Interviewer: The surface covered by this nanobody mixes greasy loops with positively charged helix residues. It belongs to the probable chemoreceptor glutamine deamidase CheD from Clostridium, a member of a family of bacterial chemotaxis enzymes. These are the sequences at the outset.

Target, possibly one domain of the protein: MILKDKIVGLSEIYVGKEGENIITVGLGSCVGVIIYDDKNKVFGLAHIMLSDSTQFKNVQNIGKYVDLAIPELIRQVIKNGALRKNLKCKLTGGASMFNFSDTSLISDIGKRNVIKAREVLLKEKIEIISEDVFGTKGRTISINTSTGEIFVKMVGGETRVI

Starting nanobody: EVQLVESGGGLVQPGGSLRLSCAASDYDFSNLNMGWYRQAPGKGREFVAAIEADRYIKYADSVKGRFTISRDNSKNTVYLQMNSLRAEDTAVYYCAAVTIIGNPKLYWGQGTQVTVSS

In silico complex, binder last:
Amino acid sequence: MILKDKIVGLSEIYVGKEGENIITVGLGSCVGVIIYDDKNKVFGLAHIMLSDSTQFKNVQNIGKYVDLAIPELIRQVIKNGALRKNLKCKLTGGASMFNFSDTSLISDIGKRNVIKAREVLLKEKIEIISEDVFGTKGRTISINTSTGEIFVKMVGGETRVI
Amino acid sequence: EVQLVESGGGLVQPGGSLRLSCAASDYDFSNLNMGWYRQAPGKGREFVAAIEADRYIKYADSVKGRFTISRDNSKNTVYLQMNSLRAEDTAVYYCAAVTIIGNPKLYWGQGTQVTVSS
């Protein structure tokens, strides 16, 4: 069976069903949040950039902020046939952006994104099954919605199942 | 490619104030961590202050309480308000930007001279 590729960009939320390969690339300090129901074969992916929308006025893109994007991702997977009781999460990303010796102070955004994601998921009572977070390297996620396998590849590393 | 242009440098007496500005272009400013570095003659470039895309702020110990960094995303500009200036603050001040998307890239402005002298 040929899988249809679906690319999820920055600040985007996508929900797929069986027969898709859902991909997001370029997770540096951003977090990739996967919320899924493997019994009903509904898989959602959000590529989220910043932790907290309340620091900004006139928020236009709810997919950009962890506190808004995760509730919206939950809503969309349920709308597309997931049952709330079946929802599970896998979390990845949140790399520390710098190992430059003279500029090492610039970014804790990745850490703040992961911490906020954990907080929001706990509040929503959704179990995080596995994490591949922090570190210093970018990540690519892909989801095979037919098998339910979720893959992570770090820059310069091997692809592995999480 | 991020372009950064500093302004507001000049000559000031000890105890005086200056406000530096750095305008960014050719990139979505809301996705930049912004900062200020400085370089005195014969020294390496040193960190002064940063304001990240999520508004988190950091200062070097030597400037805490005297300098204030801020940003106005509607004007694509970061500011450094420098008060209670001292001779040791004399340096070329560089605006820096780091992209938060994908692999980070560091961009520098041309620098603006700040001279604290009587």

What does the nanobody meet there?

Designer: On the target, Leu10, Met49, Leu50, Phe56, Met97, Phe98, Phe100, Leu105 and Ile109 offer greasy surface, while Lys64 and Arg112 carry positive charge. The nanobody covers them with its three CDR loops and a little framework. Its residues are numbered straight along the chain, not by an antibody scheme. Every structure and every binding effect we discuss is computed; none has been measured.

Interviewer: Round one combines Ser30Asp in CDR1 with Ile101Asp in CDR3. How does the pair fare?

Designer: It is predicted to bind about as tightly as the starting design, which stays the working design. Ser30 hydrogen-bonds to the target's Lys64, whereas Asp30 only grazes it. Ile101 lies against the target's Leu10 and Met49, and Asp101 keeps only Leu10. Swapping a greasy side chain for a charged one probably suits Met49 poorly, yet the pair shows no clear net cost.

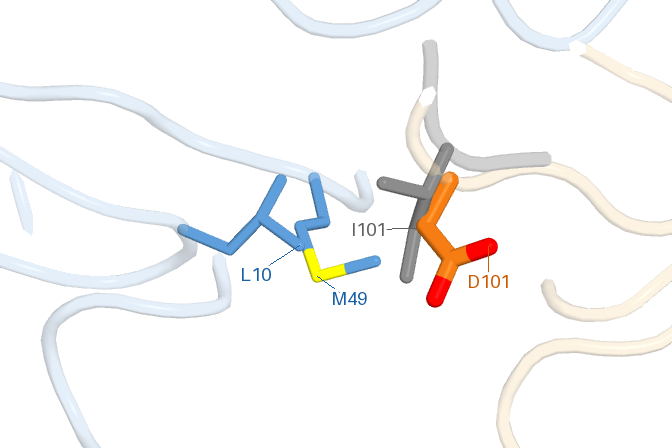
Ile101Asp on the binder, with the old side chain in gray, the new one in orange and the target's Leu10 and Met49 in blue. Each close-up shows one of several predicted models, with close polar atoms joined by dashes; the text counts only contacts that most of the models share.

Interviewer: Next come Asn31Leu in CDR1 and Tyr56Ile in CDR2, together.

Designer: The complex is predicted to be destabilized, so neither mutation is kept. Asn31 touches the target's Met49 and hydrogen-bonds to Lys64; Tyr56 lies against Arg112. The model places neither new side chain reliably, so new contacts can't be read. Losing polarity at 31 and an aromatic ring at 56 may both matter, but this round cannot divide the blame.

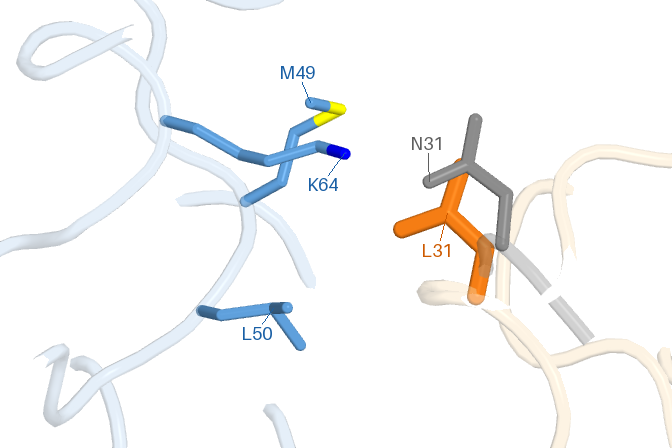
Asn31Leu on the binder, shown with the target's Met49, Leu50 and Lys64.

Interviewer: Round three is a single mutation, Glu52Ala in CDR2. What is Glu52 doing before the change?

Designer: Alanine here is predicted to bind more weakly, and Glu52 stays. That glutamate forms a salt bridge with the target's Arg112, hydrogen-bonds to the backbone of Asp108, and rests on Ser107 and Ile109. The model gives no trustworthy placement for Ala52, but alanine has no charge to offer Arg112, which is the likeliest reason for the loss.

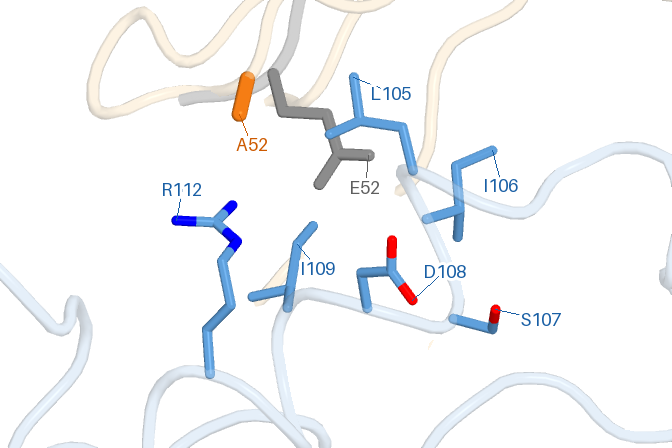
Glu52Ala on the binder, among the target's Leu105, Ile106, Ser107, Asp108, Ile109 and Arg112.

Interviewer: One position along, Ala53Ser adds just a hydroxyl group. Does something so small register?

Designer: Strongly: the mutation is predicted to destabilize the complex by a large margin, and Ala53 remains. Ala53 only brushes the target's Leu50, Phe56 and Ile109. A polar group may sit badly among those greasy neighbours, but the contacts don't account for so large a drop, and the position of Ser53 is itself uncertain.

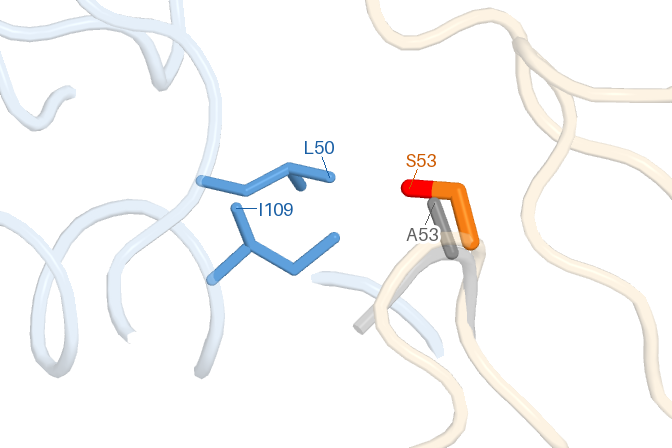
Ala53Ser on the binder, near the target's Leu50 and Ile109.

Interviewer: Round five pairs Asp54Tyr with Tyr56Leu, both in CDR2.

Designer: Much weaker binding is predicted, and the working design is again unchanged. Asp54 makes a salt bridge with the target's Arg112 and touches Ile109, while Tyr56 also lies on Arg112. Neither replacement is placed with confidence. Both lack a negative charge for that arginine, a plausible reason for the loss, though the round doesn't show how much each mutation contributes.

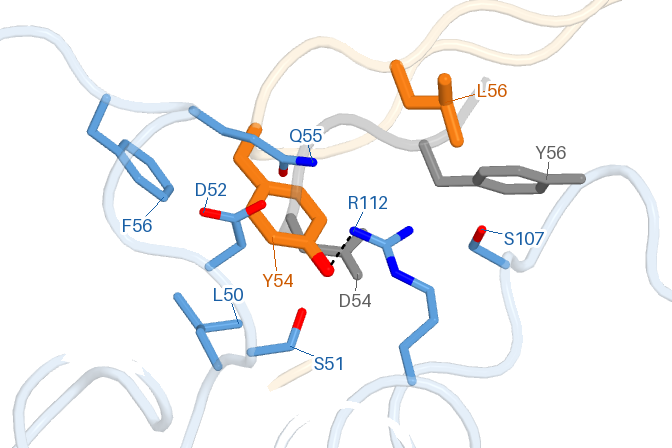
Asp54Tyr and Tyr56Leu on the binder, with the target's Leu50, Ser51, Asp52, Gln55, Phe56, Ser107 and Arg112.

Interviewer: Asn31Leu returns in round six, this time with Arg55Leu in CDR2.

Designer: This pair is predicted to stabilize the complex, and both mutations are carried forward. Leu31 keeps the contact with the target's Met49 but gives up the hydrogen bond to Lys64. Arg55 rests on the target's Phe56; Leu55 covers both Phe56 and Gln55. Elsewhere, Val98 gains Leu105, while Gly102 loses a backbone-to-backbone hydrogen bond with Gly26. Greasy side chains probably suit Met49 and Phe56, but the gain belongs to the pair.

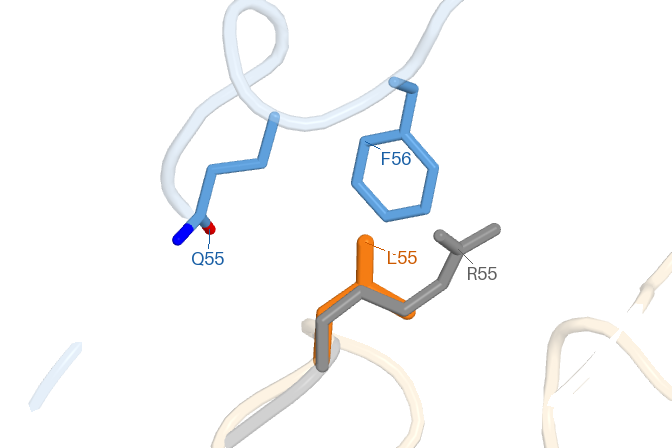
Arg55Leu on the binder, against the target's Gln55 and Phe56.

Interviewer: With Leu31 and Leu55 in place, round seven changes CDR3: Gly102Met and Leu106Tyr.

Designer: The prediction is weaker binding, so Gly102 and Leu106 stay. Yet contacts are added. Met102 reaches the target's Gly26, where Gly102 has no steady partner. Leu106 sits on Phe100; Tyr106 keeps that and adds Asp102, Leu105 and Ile106, with a hydrogen bond to the backbone of Asp102. Bulkier side chains may strain the loop, but the listed contacts don't explain the loss.

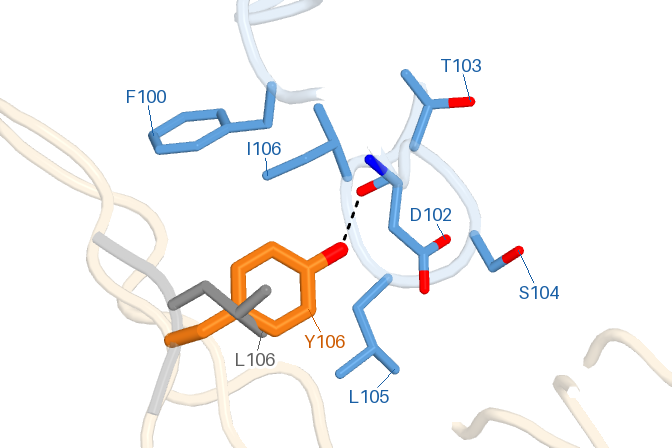
Leu106Tyr on the binder, with the target's Phe100, Asp102, Thr103, Ser104, Leu105 and Ile106.

Interviewer: Ser30Glu puts a negative charge in CDR1, close to the target's Lys64. What does that do?

Designer: Very little: binding is predicted to be about as tight as before, and Ser30 stays. Its hydrogen bond to Lys64 becomes a salt bridge from Glu30, and neighbouring Leu31 also picks up the target's Leu10. One polar interaction with Lys64 seems simply to replace another.

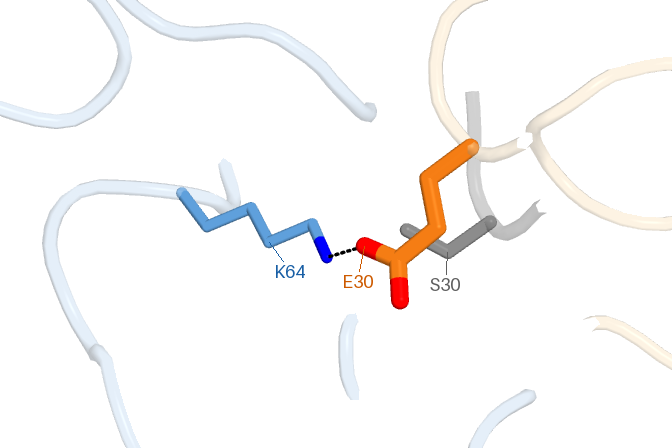
Ser30Glu on the binder, facing the target's Lys64.

Interviewer: Round nine enlarges two CDR3 side chains, Ala97Leu and Asn103Tyr.

Designer: Together they are predicted to destabilize the complex, and neither is kept. Ala97 only skims the target's Leu105, and Leu97 holds no steady contact at all. Asn103 has no lasting partner, while Tyr103 settles on Met97. The added bulk may not fit well, but the pair leaves open which mutation does the harm.

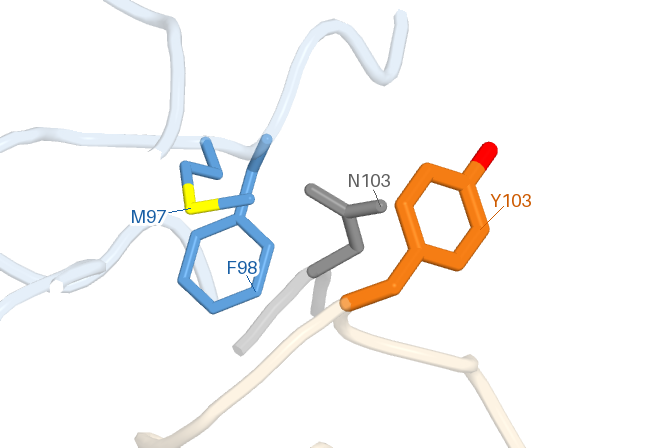
Asn103Tyr on the binder, beside the target's Met97 and Phe98.

Interviewer: Tyr56 comes up alone in round ten, as Tyr56Lys. Can a positive charge sit beside Arg112?

Designer: Apparently so, since no clear change in binding is predicted; Tyr56 is retained. Lys56 still lies against the target's Arg112, despite the matching charges. Nearby, Glu52 loses its hydrogen bond to Ser107 and comes close to the like-charged Asp108. The lysine's long side chain may preserve enough contact to offset the repulsion.

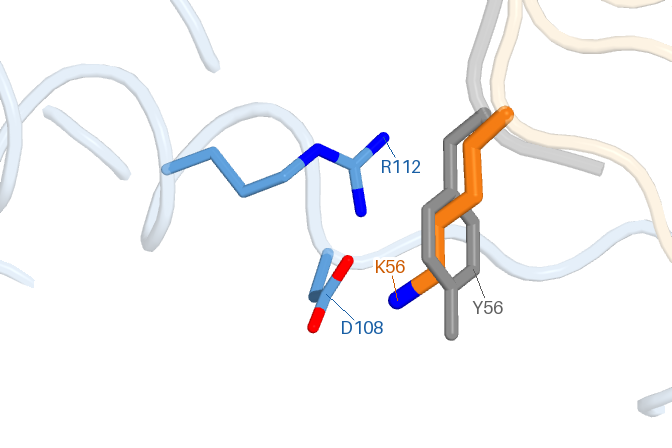
Tyr56Lys on the binder, near the target's Asp108 and Arg112.

Interviewer: Round eleven tests Leu106Tyr without a partner.

Designer: It is predicted to bind more weakly even alone, so Leu106 remains. That makes tyrosine at 106 unfavorable in its own right, while the effect of Gly102Met stays unknown. Tyr106 still rests on the target's Phe100, and Gly102 regains its backbone-to-backbone hydrogen bond with Gly26. Tyrosine's extra size may be awkward here, but nothing in the contacts shows why it loses.

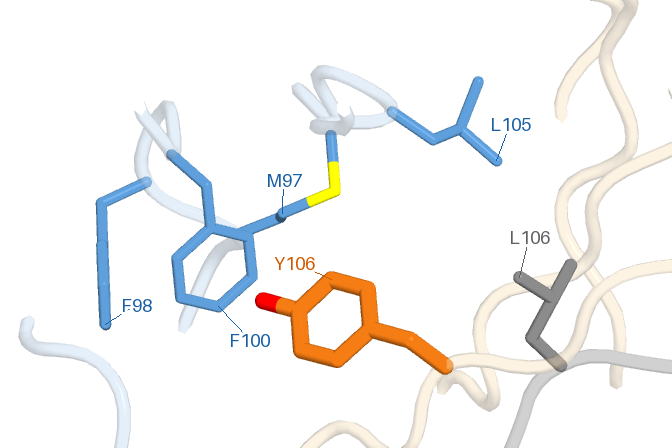
Leu106Tyr on the binder, with the target's Met97, Phe98, Phe100 and Leu105.

Interviewer: Back to position 52 in CDR2, with Glu52Asp: the same charge on a shorter side chain.

Designer: A large stabilization of the complex is predicted, and Asp52 joins the working design. Like Glu52, it touches the target's Ser107 and forms a salt bridge with Arg112, though the hydrogen bond to Ser107 goes. Around it, Asp28 gains a salt bridge with Lys64, Asn33 hydrogen-bonds to the backbone of Leu105, and Asp54 shifts its packing from Ile109 to Arg112. The shorter acid may let these neighbours settle better while keeping the needed charge.

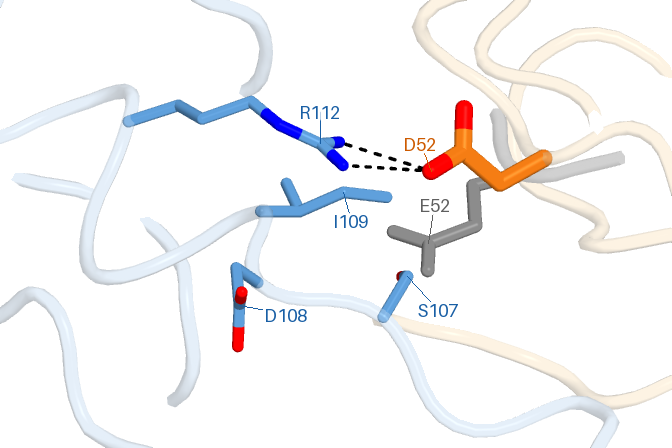
Glu52Asp on the binder, with the target's Ser107, Asp108, Ile109 and Arg112.

Interviewer: Round thirteen is Asp54Val, which removes the neighbouring acid.

Designer: That is predicted to bind much more weakly, and Asp54 stays. It both touches the target's Arg112 and forms a salt bridge with it; Val54 turns to Leu50 instead. Asp52 gains a hydrogen bond to Ser107 and Ala53 meets Leu50, but Lys58 loses its hydrogen bond to the backbone of Thr103, and Val98 loses Phe98. A greasy contact evidently doesn't make up for the missing charge.

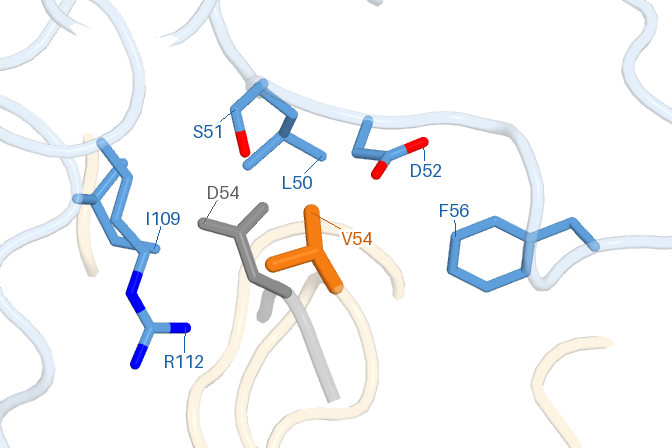
Asp54Val on the binder, with the target's Leu50, Ser51, Asp52, Phe56, Ile109 and Arg112.

Interviewer: Round fourteen joins Tyr56Trp in CDR2 with Lys105Met in CDR3.

Designer: Predicted binding is essentially level, so the working design keeps Tyr56 and Lys105. Trp56 lies on the target's Arg112 just as Tyr56 does, and position 105 merely skims Phe100 with either side chain. One flat aromatic seems able to stand in for the other.

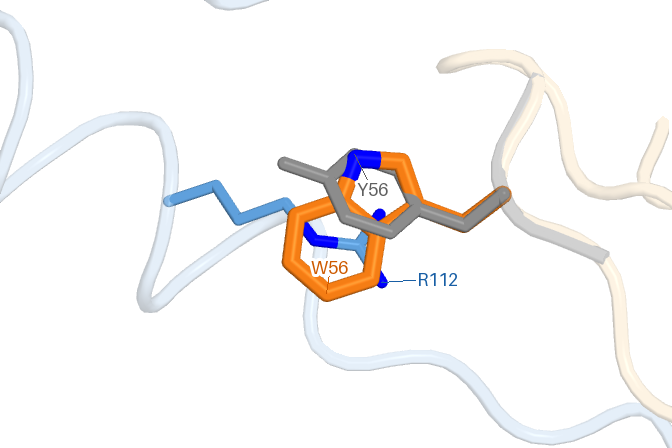
Tyr56Trp on the binder, against the target's Arg112.

Interviewer: And round fifteen: Asp54Glu in CDR2 with Leu106Pro in CDR3?

Designer: This combination is predicted to bind more weakly, and neither mutation is adopted. Glu54 keeps the salt bridge with the target's Arg112, touches Leu50 and Ile109, and hydrogen-bonds to both the side chain and the backbone of Ser51. Pro106 still rests on Phe100. The longer acid or the rigid proline may impose a cost, but the contacts reveal neither that nor which mutation is responsible.

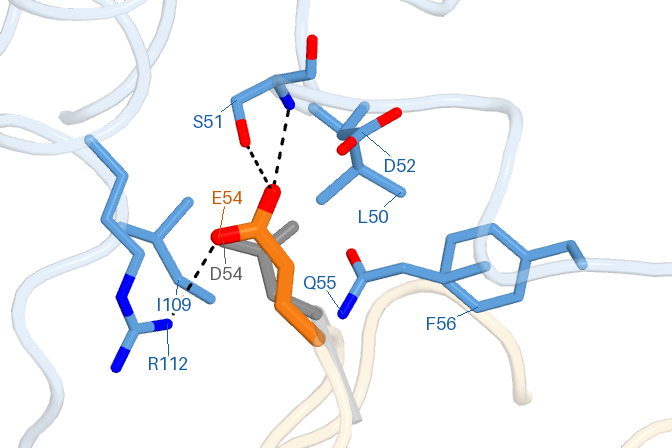
Asp54Glu on the binder, with the target's Leu50, Ser51, Asp52, Gln55, Phe56, Ile109 and Arg112.

Interviewer: Where does that leave the working design?

Designer: The best design overall is the one from round twelve, carrying Asn31Leu, Arg55Leu and Glu52Asp. It is predicted to bind much more tightly than the starting nanobody.

Best design: EVQLVESGGGLVQPGGSLRLSCAASDYDFSLLNMGWYRQAPGKGREFVAAIDADLYIKYADSVKGRFTISRDNSKNTVYLQMNSLRAEDTAVYYCAAVTIIGNPKLYWGQGTQVTVSS

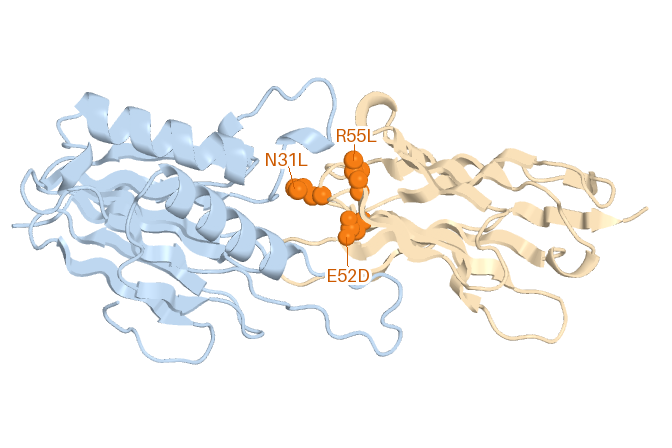
The whole complex, with the target in pale blue, the binder in pale orange and the side chains at 31, 52 and 55 as orange spheres.

Interviewer: So what does this target want from a binder?

Designer: Above all, the predictions favor negative charge facing the target's Arg112. Position 52 wants a short acid: aspartate beats glutamate, and alanine loses to glutamate. Position 54 wants aspartate. Valine there is very costly, tyrosine fails alongside Tyr56Leu, and glutamate loses only in company with Leu106Pro, so its own effect is uncertain.

Position 56 needs a side chain that can lie over Arg112. Tyrosine and lysine do about equally well, as does tryptophan when paired with Lys105Met. Isoleucine and leucine appear only in losing pairs.

Interviewer: And the greasy surface?

Designer: Leucines at 31 and 55 suit the area around the target's Met49, Gln55 and Phe56, though their benefit is shown only jointly. In CDR3, Val98, Pro104 and Leu106 cover the patch around Phe98 and Phe100. Leucine is favored over tyrosine at 106, and extra contacts there are no guarantee of tighter predicted binding.

Interviewer: What should be left alone, and where is there freedom?

Designer: Keep position 53 as small as alanine, since even serine is predicted to be very costly. Be wary of enlarging 97 and 103 together. Position 30 is more forgiving: serine and glutamate come out level near Lys64, and aspartate does too when paired with Ile101Asp.